# Fitting an antibody to an arginine-rich face of a DUF559 protein

Arginine offers a binder both a charged, hydrogen-bonding tip and a long stalk to pack against. The site studied here, on a DUF559 domain-containing protein from Gryllotalpicola, mixed several arginines with acidic residues, hydrophobic strand residues and exposed backbone. The problem was to suit each of these without disturbing its neighbours.

Target sequence: MPEPARNRRIYGPDGRLVAIGDLVYEKLKIVIEYEGERWHKDPWSVIDVDRYNKLVLLGWSIIRVRKHHTAADVERMVGEALALRGWRG

Starting antibody Fv: VH: EVQLLESGGGVVQPGGSLRLSCAASGFTFSDADFNWVRQAPGRGLEWVSAIFGGDDTTYYADSVKGRFTISRDNSKNTLYLQMNSLRAEDTAVYYCAKEKTNYDSDHLQSGLEYWGQGTLVTVSS VL: DIVMTQSPLSLPVTPGEPASISCRSSQSLQFEEGLYFLDWYLQKPGQSPQLLIYLASNRDSGVPDRFSGSGSGTDFTLKISRVEAEDVGVYYCMQSIFFPATFGQGTRLEIK

Predicted complex (target, then binder):
């Protein structure tokens, strides 16, 4: 799988900052967000409802990762999102 | 110790080209976000371009879009600015700058934390 | 593009006295409540710029506590509680919530 950008700023069409994603594939418009935040110390990686809706309206796929997901779960979910977006490893 | 060192400036005629380099050390180069900022003699600061770590997404000021290309070579820890179709108004000291780490455990960090010493580009007939 | 307007453009100050520099943006710099993408930089004579304040109010490492930033929305202020001779230079605000990023015109602080 390709290497994502970490802690990447995501800008809207008007040039304004919309979100700061934990892992981002900018060209494919995929963002991965790690939820379950007690052990995370990055409050800017948490997407609230309004920001989530904005990303969806801008055509982003959002993968929400909870503490119970294994590394294999994450790889499978990301691989499916990449395939749906046309990435051919 | 973070260090940034620009080079490649000089005198060039209008319509000419130059490539600026910024050699970097003291941090993980491929993860870092970089900017070029310029300052015409006796004038203020003007943002020119940025490149993000990871996927190398790039952004440009309207005044340079289509003429300048920011890039990096991770194997050489070097940032570049290719400047084509140069004009008199491009005369400036060009700085490379490294952005702060995007976050710490409890709050977001931002800003152009480290700057090189600059390299002078003069576009003159 | 977002226009950043500083005032005053020239600021003569007696050492030991306070100084205040204003920066106004043509659009809000708010990312979310309490968080504004507004930085302050100082360029001392003959030197490269250095970061003073990021996200409107956070001092960068090593910046003396006589420097403070405040403001919200479109109006921001840099204050120096007691100006010292080493504070001489040009102060710039910069926004980074919109591309292209933009600087103010600069405020030249001088000892009178």
């Amino acid at each position: 799988m390709p290497e994502p950008a970490r802690n990447r700023r995501i800008y809207g069409p008007d040039g304004r900052l919309v979100a700061i994603g934990d892992l981002v594939y900018e060209k494919l418009k995929i963002v991965i967000e790690y939820e379950g935040e007690r052990w995370h110390k990055d409050p800017w990686s948490v997407i609230d409802v309004d920001r989530y809706n904005k990303l969806v309206l801008l055509g982003w796929s959002i993968i929400r990762v909870r503490k119970h997901h294994t590394a294999a779960d994450v790889e499978r979910m990301v691989g499916e999102a990449l395939a749906l977006r046309g990435w051919r490893g | 110790e973070v260090q940034l060192l620009e080079s490649g400036g000089g005198v060039v005629q209008p319509g000419g080209s130059l490539r600026l380099s910024c050699a970097a050390s003291g941090f993980t180069f491929s993860d870092a976000d970089f900017n070029w900022v310029r300052q015409a003699p006796g004038r203020g600061l003007e943002w020119v371009s940025a490149i993000f770590g990871g996927d190398d997404t790039t952004y440009y000021a309207d005044s340079v879009k289509g003429r300048f290309t920011i890039s990096r070579d991770n194997s050489k820890n070097t940032l570049y600015l290719q400047m084509n179709s140069l004009r008199a108004e491009d005369t400036a000291v060009y700085y490379c700058a490294k952005e702060k780490t995007n976050y710490d455990s409890d709050h977001l960090q931002s800003g152009l934390e480290y700057w090189g010493q600059g390299t002078l580009v003069t576009v003159s007939s | 593009d977002i226009v950043m307007t500083q005032s005053p453009l020239s600021l003569p100050v007696t050492p030991g006295e306070p100084a205040s520099i204003s920066c106004r943006s043509s659009q809000s710099l708010q990312f979310e409540e309490g968080l504004y993408f507004l930085d302050w930089y100082l360029q001392k004579p003959g030197q490269s710029p250095q970061l003073l304040i990021y996200l409107a109010s956070n001092r960068d490492s090593g910046v003396p506590d006589r420097f403070s930033g405040s403001g919200s929305g479109t109006d921001f202020t840099l204050k120096i509680s007691r100006v010292e001779a080493e504070d001489v230079g040009v102060y710039y605000c910069m926004q980074s919530i919109f591309f292209p990023a933009t600087f103010g015109q600069g405020t030249r602080l001088e000892i009178k």

All structures and binding outcomes below came from computation, not experiment. Residues are numbered sequentially along each chain, and the parent sequence means the best design at that point.

## 1. Heavy-chain E99L + light-chain F31I + F37N

At first look, this variant seemed to hurt predicted binding severely. In the parent sequence, heavy-chain Glu99 formed a salt bridge with target Arg9. Light-chain Phe31 lay against target Leu17, Val18, Ala19, Ile20 and Arg51, and light-chain Phe37 also met Leu17. The variant had no reliable pose, so the loss could not be divided between the missing charge and the two missing rings.

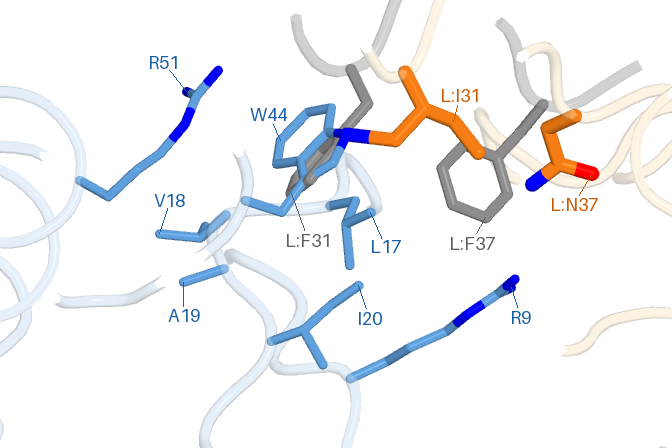
Light-chain F31I + F37N near target Leu17, Ile20 and Arg51, with old side chains gray, new ones orange and target residues blue. Here and below, any dashes link polar atoms that lie close in one sampled model; only those that persist from model to model count as bonds in the text.

## 2. Heavy-chain G53S + Y59H + light-chain F31K

For predicted binding, this combination was strongly detrimental, and its placement was uncertain. Heavy-chain Gly53 had only grazed target Ala5, and heavy-chain Tyr59 target Tyr11 and Glu26. Light-chain F31K was therefore the likeliest cause, since it brought positive charge to a hydrophobic patch beside target Arg51.

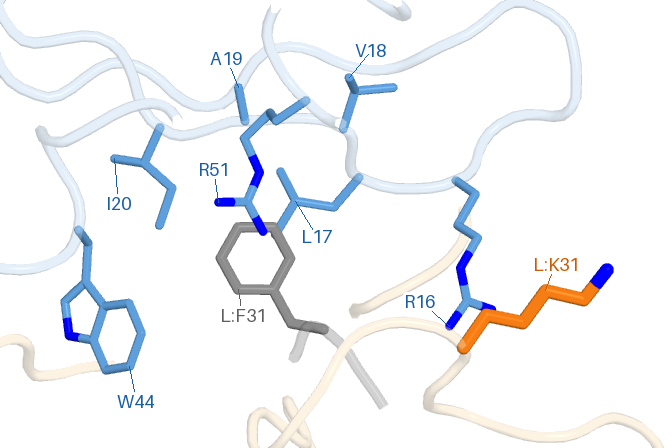
Light-chain F31K near target Leu17, Ile20 and Arg51, with the variant superimposed on the earlier pose.

## 3. Heavy-chain F52Q + light-chain Q30L + L35V

When these substitutions entered the parent sequence, modelled binding held steady. Heavy-chain Phe52 had rested on target Arg8, Arg9 and Tyr11, whereas glutamine reached only Arg8. Light-chain Leu30 kept the hydrogen bond to target Arg16, which used the binder's backbone, and light-chain position 35 had no stable contact either way. The contacts did not explain why the reduced packing cost so little.

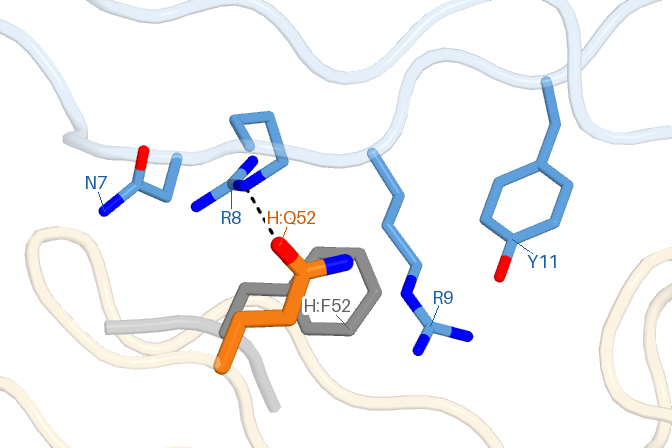
Heavy-chain F52Q beside target Arg8, Arg9 and Tyr11.

## 4. Heavy-chain D31K + light-chain I97K

The predicted outcome for target engagement was essentially no change. Heavy-chain position 31 stayed peripheral, brushing target Glu3 instead of Arg6. Light-chain Lys97 still lay against target Leu17 but lost isoleucine's backbone hydrogen bond to it. As the pose shifted, a new bond from the heavy-chain Ser105 backbone to target Asn7 may have compensated.

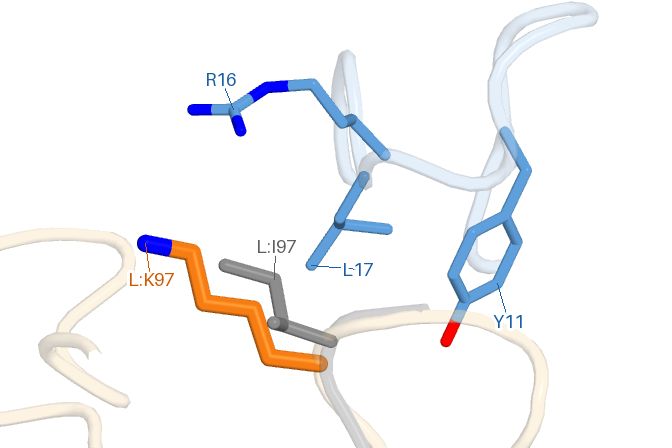
Light-chain I97K beside target Arg16 and Leu17.

## 5. Heavy-chain F52E + light-chain S28Q + L29Y

The computed verdict on this variant was detrimental. Heavy-chain Glu52 traded the ring's broad packing for a salt bridge with target Arg8, and the pose moved. Neither new light-chain residue made lasting contact. Heavy-chain Asp55 already paired with Arg8 in the parent sequence, so another acid may have added little, particularly with target Glu26 nearby.

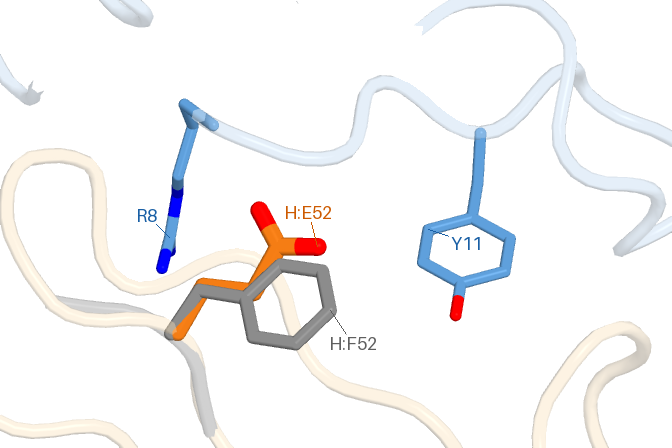
Heavy-chain F52E near target Arg8 and Tyr11, with the old binder superimposed on the new pose.

## 6. Heavy-chain F52H + S105D + light-chain F31R

A first look suggested that these substitutions badly hurt predicted binding, leaving no dependable pose. Heavy-chain Ser105 had lacked stable contact, but both phenylalanines had packed broadly. Light-chain Arg31 would have faced a like charge in target Arg51. Isoleucine, lysine and arginine at this position had now all accompanied large losses, implicating the missing ring without isolating it.

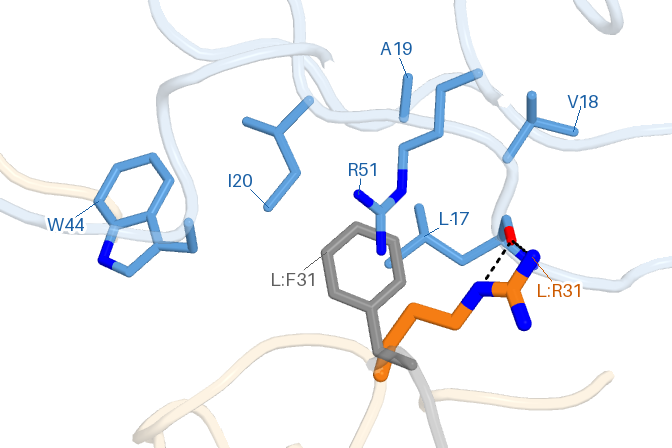
Light-chain F31R near target Leu17, Ile20 and Arg51.

## 7. Heavy-chain D104E + light-chain E32L

As far as modelled binding went, this pair was neutral. Light-chain position 32 exchanged its salt bridge with target Arg51 for hydrophobic contact with target Trp44, while heavy-chain Glu104 just reached target Arg6. In the shifted pose, the light-chain Phe31 backbone bonded to Arg51, perhaps making the salt bridge dispensable.

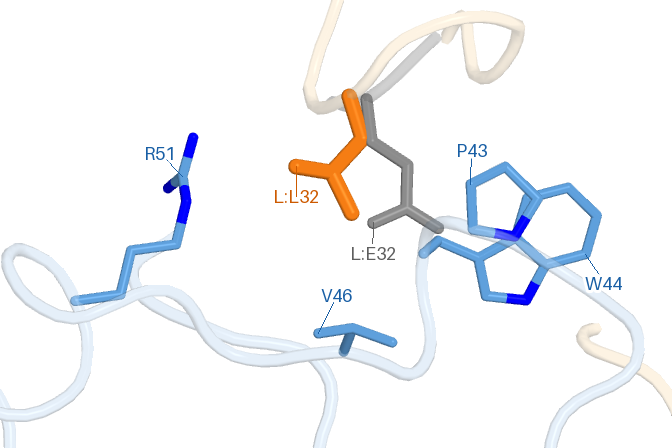
Light-chain E32L near target Trp44 and Arg51, with the old binder superimposed on the new pose.

## 8. Heavy-chain G53M + H107E + light-chain F99Y

With these substitutions, predicted binding improved, and the variant became the parent sequence. Heavy-chain Met53 lay against target Arg8, offering a flexible nonpolar surface that glycine lacked. Heavy-chain Glu107 only skimmed target Asn7. Light-chain Tyr99 preserved phenylalanine's packing on target Tyr11 and its backbone bond with Gly15.

The pose also shifted. Heavy-chain Phe52 left target Arg8 and Arg9, while heavy-chain Tyr59 gained a hydrogen bond to the target Gly12 backbone and contact with Gly15. No single substitution could be credited.

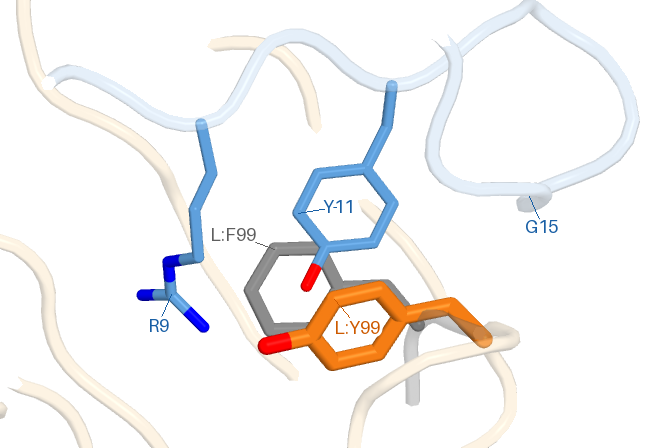
Light-chain F99Y beside target Tyr11 and Gly15.

## 9. Heavy-chain Y59H + light-chain F98L + Y99A

The outcome for modelled engagement was a loss. Heavy-chain His59 met target Tyr11 but lacked tyrosine's bond to Gly12. Light-chain Leu98 kept phenylalanine's contacts with target Gly15 and Arg16, while light-chain Ala99 kept the backbone bond to Gly15 but lost Tyr11. Removing both tyrosines probably loosened the hold on this loop, and in the altered pose heavy-chain Met53 left target Arg8.

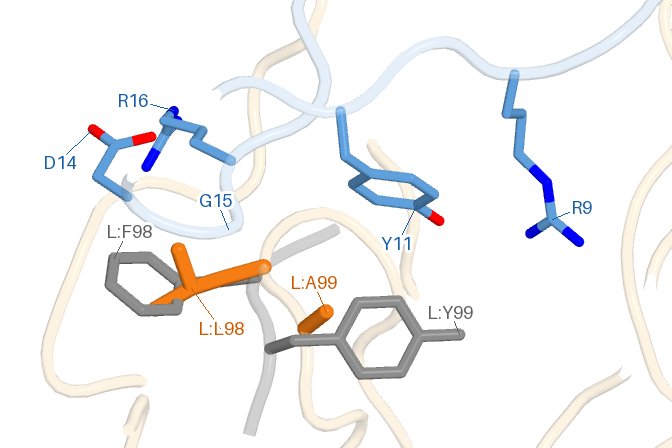
Light-chain Y99A + F98L near target Tyr11, Gly15 and Arg16.

## 10. Heavy-chain Y103M + Q109E + light-chain F98Q

The computed verdict was beneficial, and all three substitutions were carried forward. Heavy-chain Tyr103 had packed only on target Ala5. Methionine stretched along Glu3, Pro4 and Ala5 and formed a backbone-to-backbone bond with Arg6, perhaps because a flexible side chain let the loops approach. Light-chain Gln98 gave up target Gly15 but added a hydrogen bond to its packing on Arg16, suiting both parts of that arginine. Heavy-chain position 109 remained without stable contact.

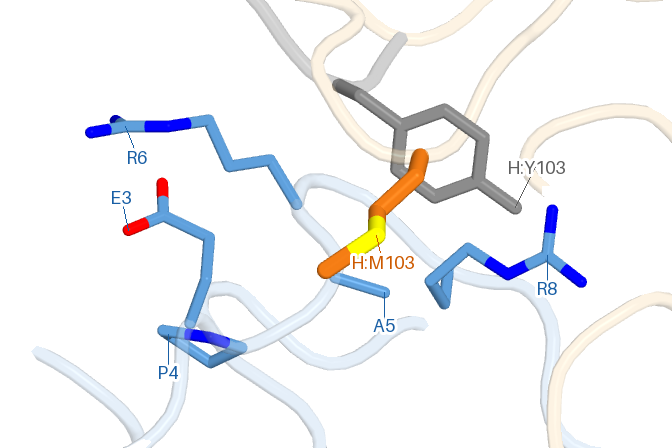
Heavy-chain Y103M beside target Glu3, Pro4, Ala5 and Arg6.

## 11. Heavy-chain G54Y + light-chain S96L

On a first pass, this pair seemed to hurt predicted binding. Heavy-chain Gly54 had grazed target Lys27, whereas tyrosine pressed against Ala5 and Glu26. Light-chain Leu96 retained serine's backbone bond to target Tyr11. However, heavy-chain Met103 lost target Glu3, Pro4 and its bond with Arg6, and heavy-chain Asp55 came close to the like-charged target Glu26. The added bulk plausibly displaced better contacts than it made.

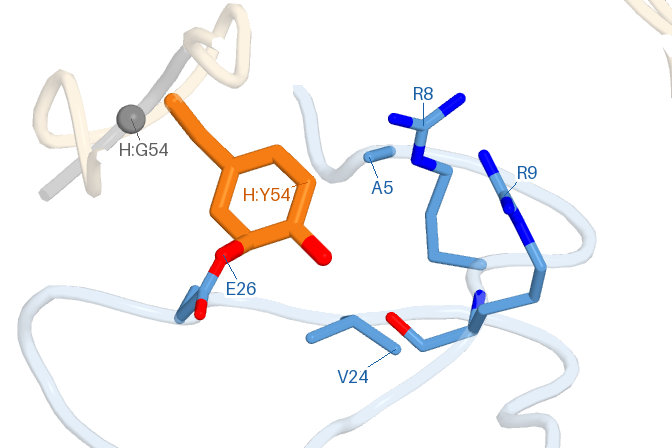
Heavy-chain G54Y near target Ala5 and Glu26.

## 12. Heavy-chain D33E + F52Y

For modelled binding, this pair was detrimental. Heavy-chain Asp33 had formed a salt bridge with target Arg8; the longer glutamate kept it but approached the negative target Glu26. Heavy-chain Tyr52 packed on Glu26 instead of Tyr11, and heavy-chain Met103 lost target Pro4 and the Arg6 bond. Even conservative enlargements apparently upset this region.

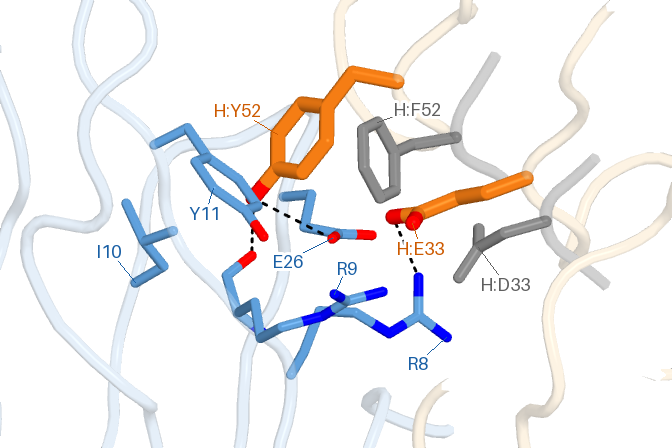
Heavy-chain F52Y + D33E near target Arg8, Tyr11 and Glu26.

## 13. Heavy-chain D33Q + L108Y + light-chain Y99S

When these substitutions were introduced, predicted binding declined. Neutral heavy-chain Gln33 lost the salt bridge with target Arg8, and light-chain Ser99 kept its backbone bond with target Gly15 but lost Tyr11. Heavy-chain Tyr108 retained leucine's contacts with target Ile20 and Arg38 and added a bond to the Arg38 backbone. That gain was apparently outweighed, and the shifted pose also broke the bond from heavy-chain Tyr59 to target Gly12.

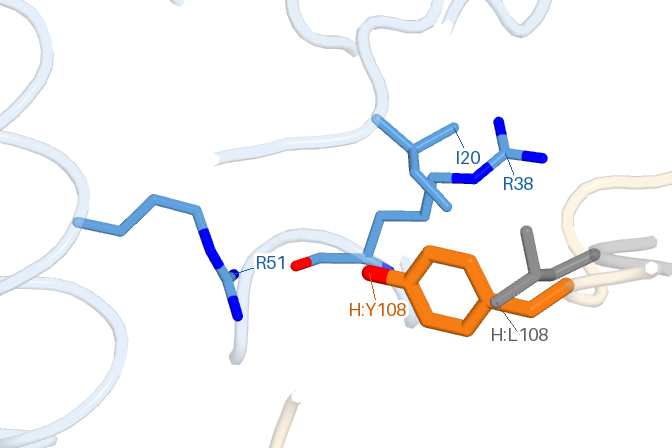
Heavy-chain L108Y near target Ile20 and Arg38, with the old binder superimposed on the new pose.

## 14. Heavy-chain E99D + T101H

The predicted outcome for engagement was an improvement, making this the new parent sequence. Heavy-chain Asp99 preserved the salt bridge with target Arg9. Heavy-chain Thr101 had scarcely reached target Arg8 and Arg9, but histidine, whose ring can donate and accept hydrogen bonds, bonded to Arg8 and to the backbone of Arg6 and Asn7. The heavy-chain Met53 backbone also gained a bond to Arg8. This network offered a plausible explanation, although neither substitution was tried alone.

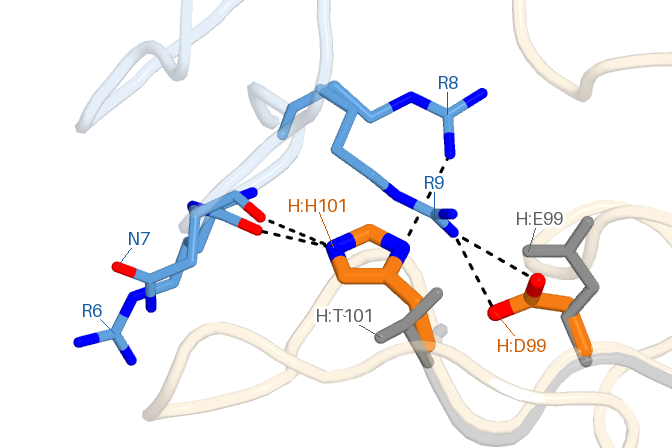
Heavy-chain T101H + E99D beside target Arg6, Asn7, Arg8 and Arg9.

## 15. Heavy-chain D104H + S110T

The computed verdict was that this pair was inconsequential. Heavy-chain Asp104 had only brushed target Arg6, whereas histidine hydrogen-bonded to Glu3. Heavy-chain Thr110 sat more firmly against target Arg9 than serine had. Heavy-chain His101, however, lost its bond to target Arg8, possibly cancelling these gains.

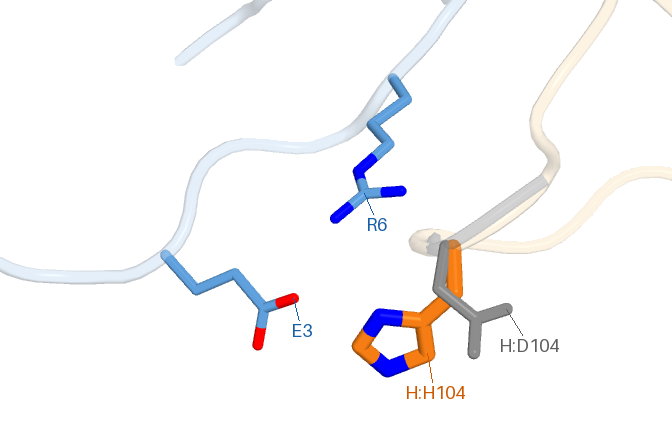
Heavy-chain D104H near target Glu3 and Arg6.

## 16. Heavy-chain D104H + light-chain L35I + Y36N

At first look, this variant seemed neutral for predicted binding. Heavy-chain His104 again bonded to target Glu3. Light-chain Ile35 settled against target Ile20, which leucine had only skimmed, and light-chain position 36 had no stable contact either way. The contacts did not reveal why these additions brought no benefit.

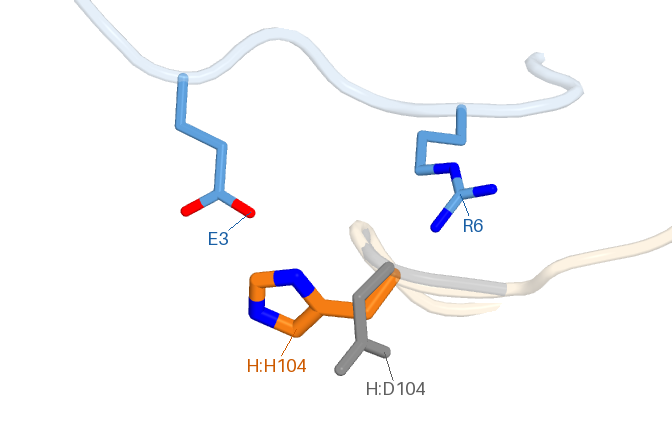
Heavy-chain D104H beside target Glu3 and Arg6.

## The resulting design

Variant 14 was the best overall, with a confidently modelled interface and far better predicted binding than the start. It carried heavy-chain G53M + E99D + T101H + Y103M + H107E + Q109E and light-chain F98Q + F99Y.

Final sequence: VH: EVQLLESGGGVVQPGGSLRLSCAASGFTFSDADFNWVRQAPGRGLEWVSAIFMGDDTTYYADSVKGRFTISRDNSKNTLYLQMNSLRAEDTAVYYCAKDKHNMDSDELESGLEYWGQGTLVTVSS VL: DIVMTQSPLSLPVTPGEPASISCRSSQSLQFEEGLYFLDWYLQKPGQSPQLLIYLASNRDSGVPDRFSGSGSGTDFTLKISRVEAEDVGVYYCMQSIQYPATFGQGTRLEIK

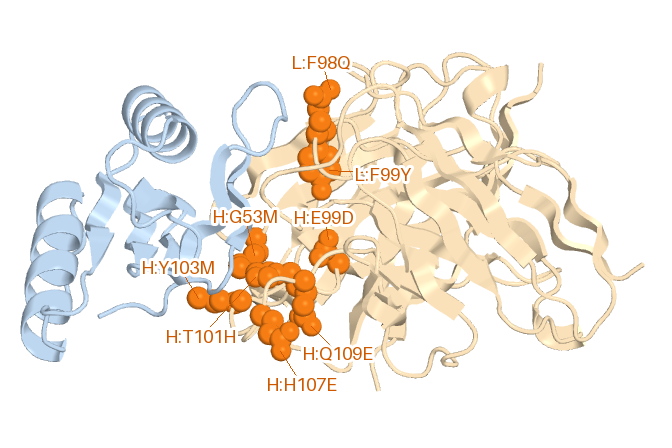
The whole final complex, with the target pale blue, the binder pale orange and side chains differing from the start as orange spheres.

## What this target wants from a binder

The predictions favored short acids at heavy-chain positions 33, 99 and 106, paired with target Arg8, Arg9 and Arg6 respectively. Around these, they favored heavy-chain His101 for hydrogen bonds and flexible methionines at heavy-chain positions 53 and 103 for packing along the target's N-terminal stretch.

Elsewhere, the favored designs kept light-chain Phe31 and Phe37 over the hydrophobic patch containing target Leu17 and Ile20. Heavy-chain Tyr59 and an aromatic ring at light-chain position 99 held target Tyr11 and the following loop, while light-chain Gln98 offered Arg16 both packing and a polar partner.

The predictions argued against replacing light-chain Phe31, shrinking light-chain Tyr99, neutralizing heavy-chain Asp33, or crowding target Glu26 with bulk or negative charge. Because substitutions always came in groups, these preferences remained inferences. Overall, the models favored new contacts that left the existing network largely intact.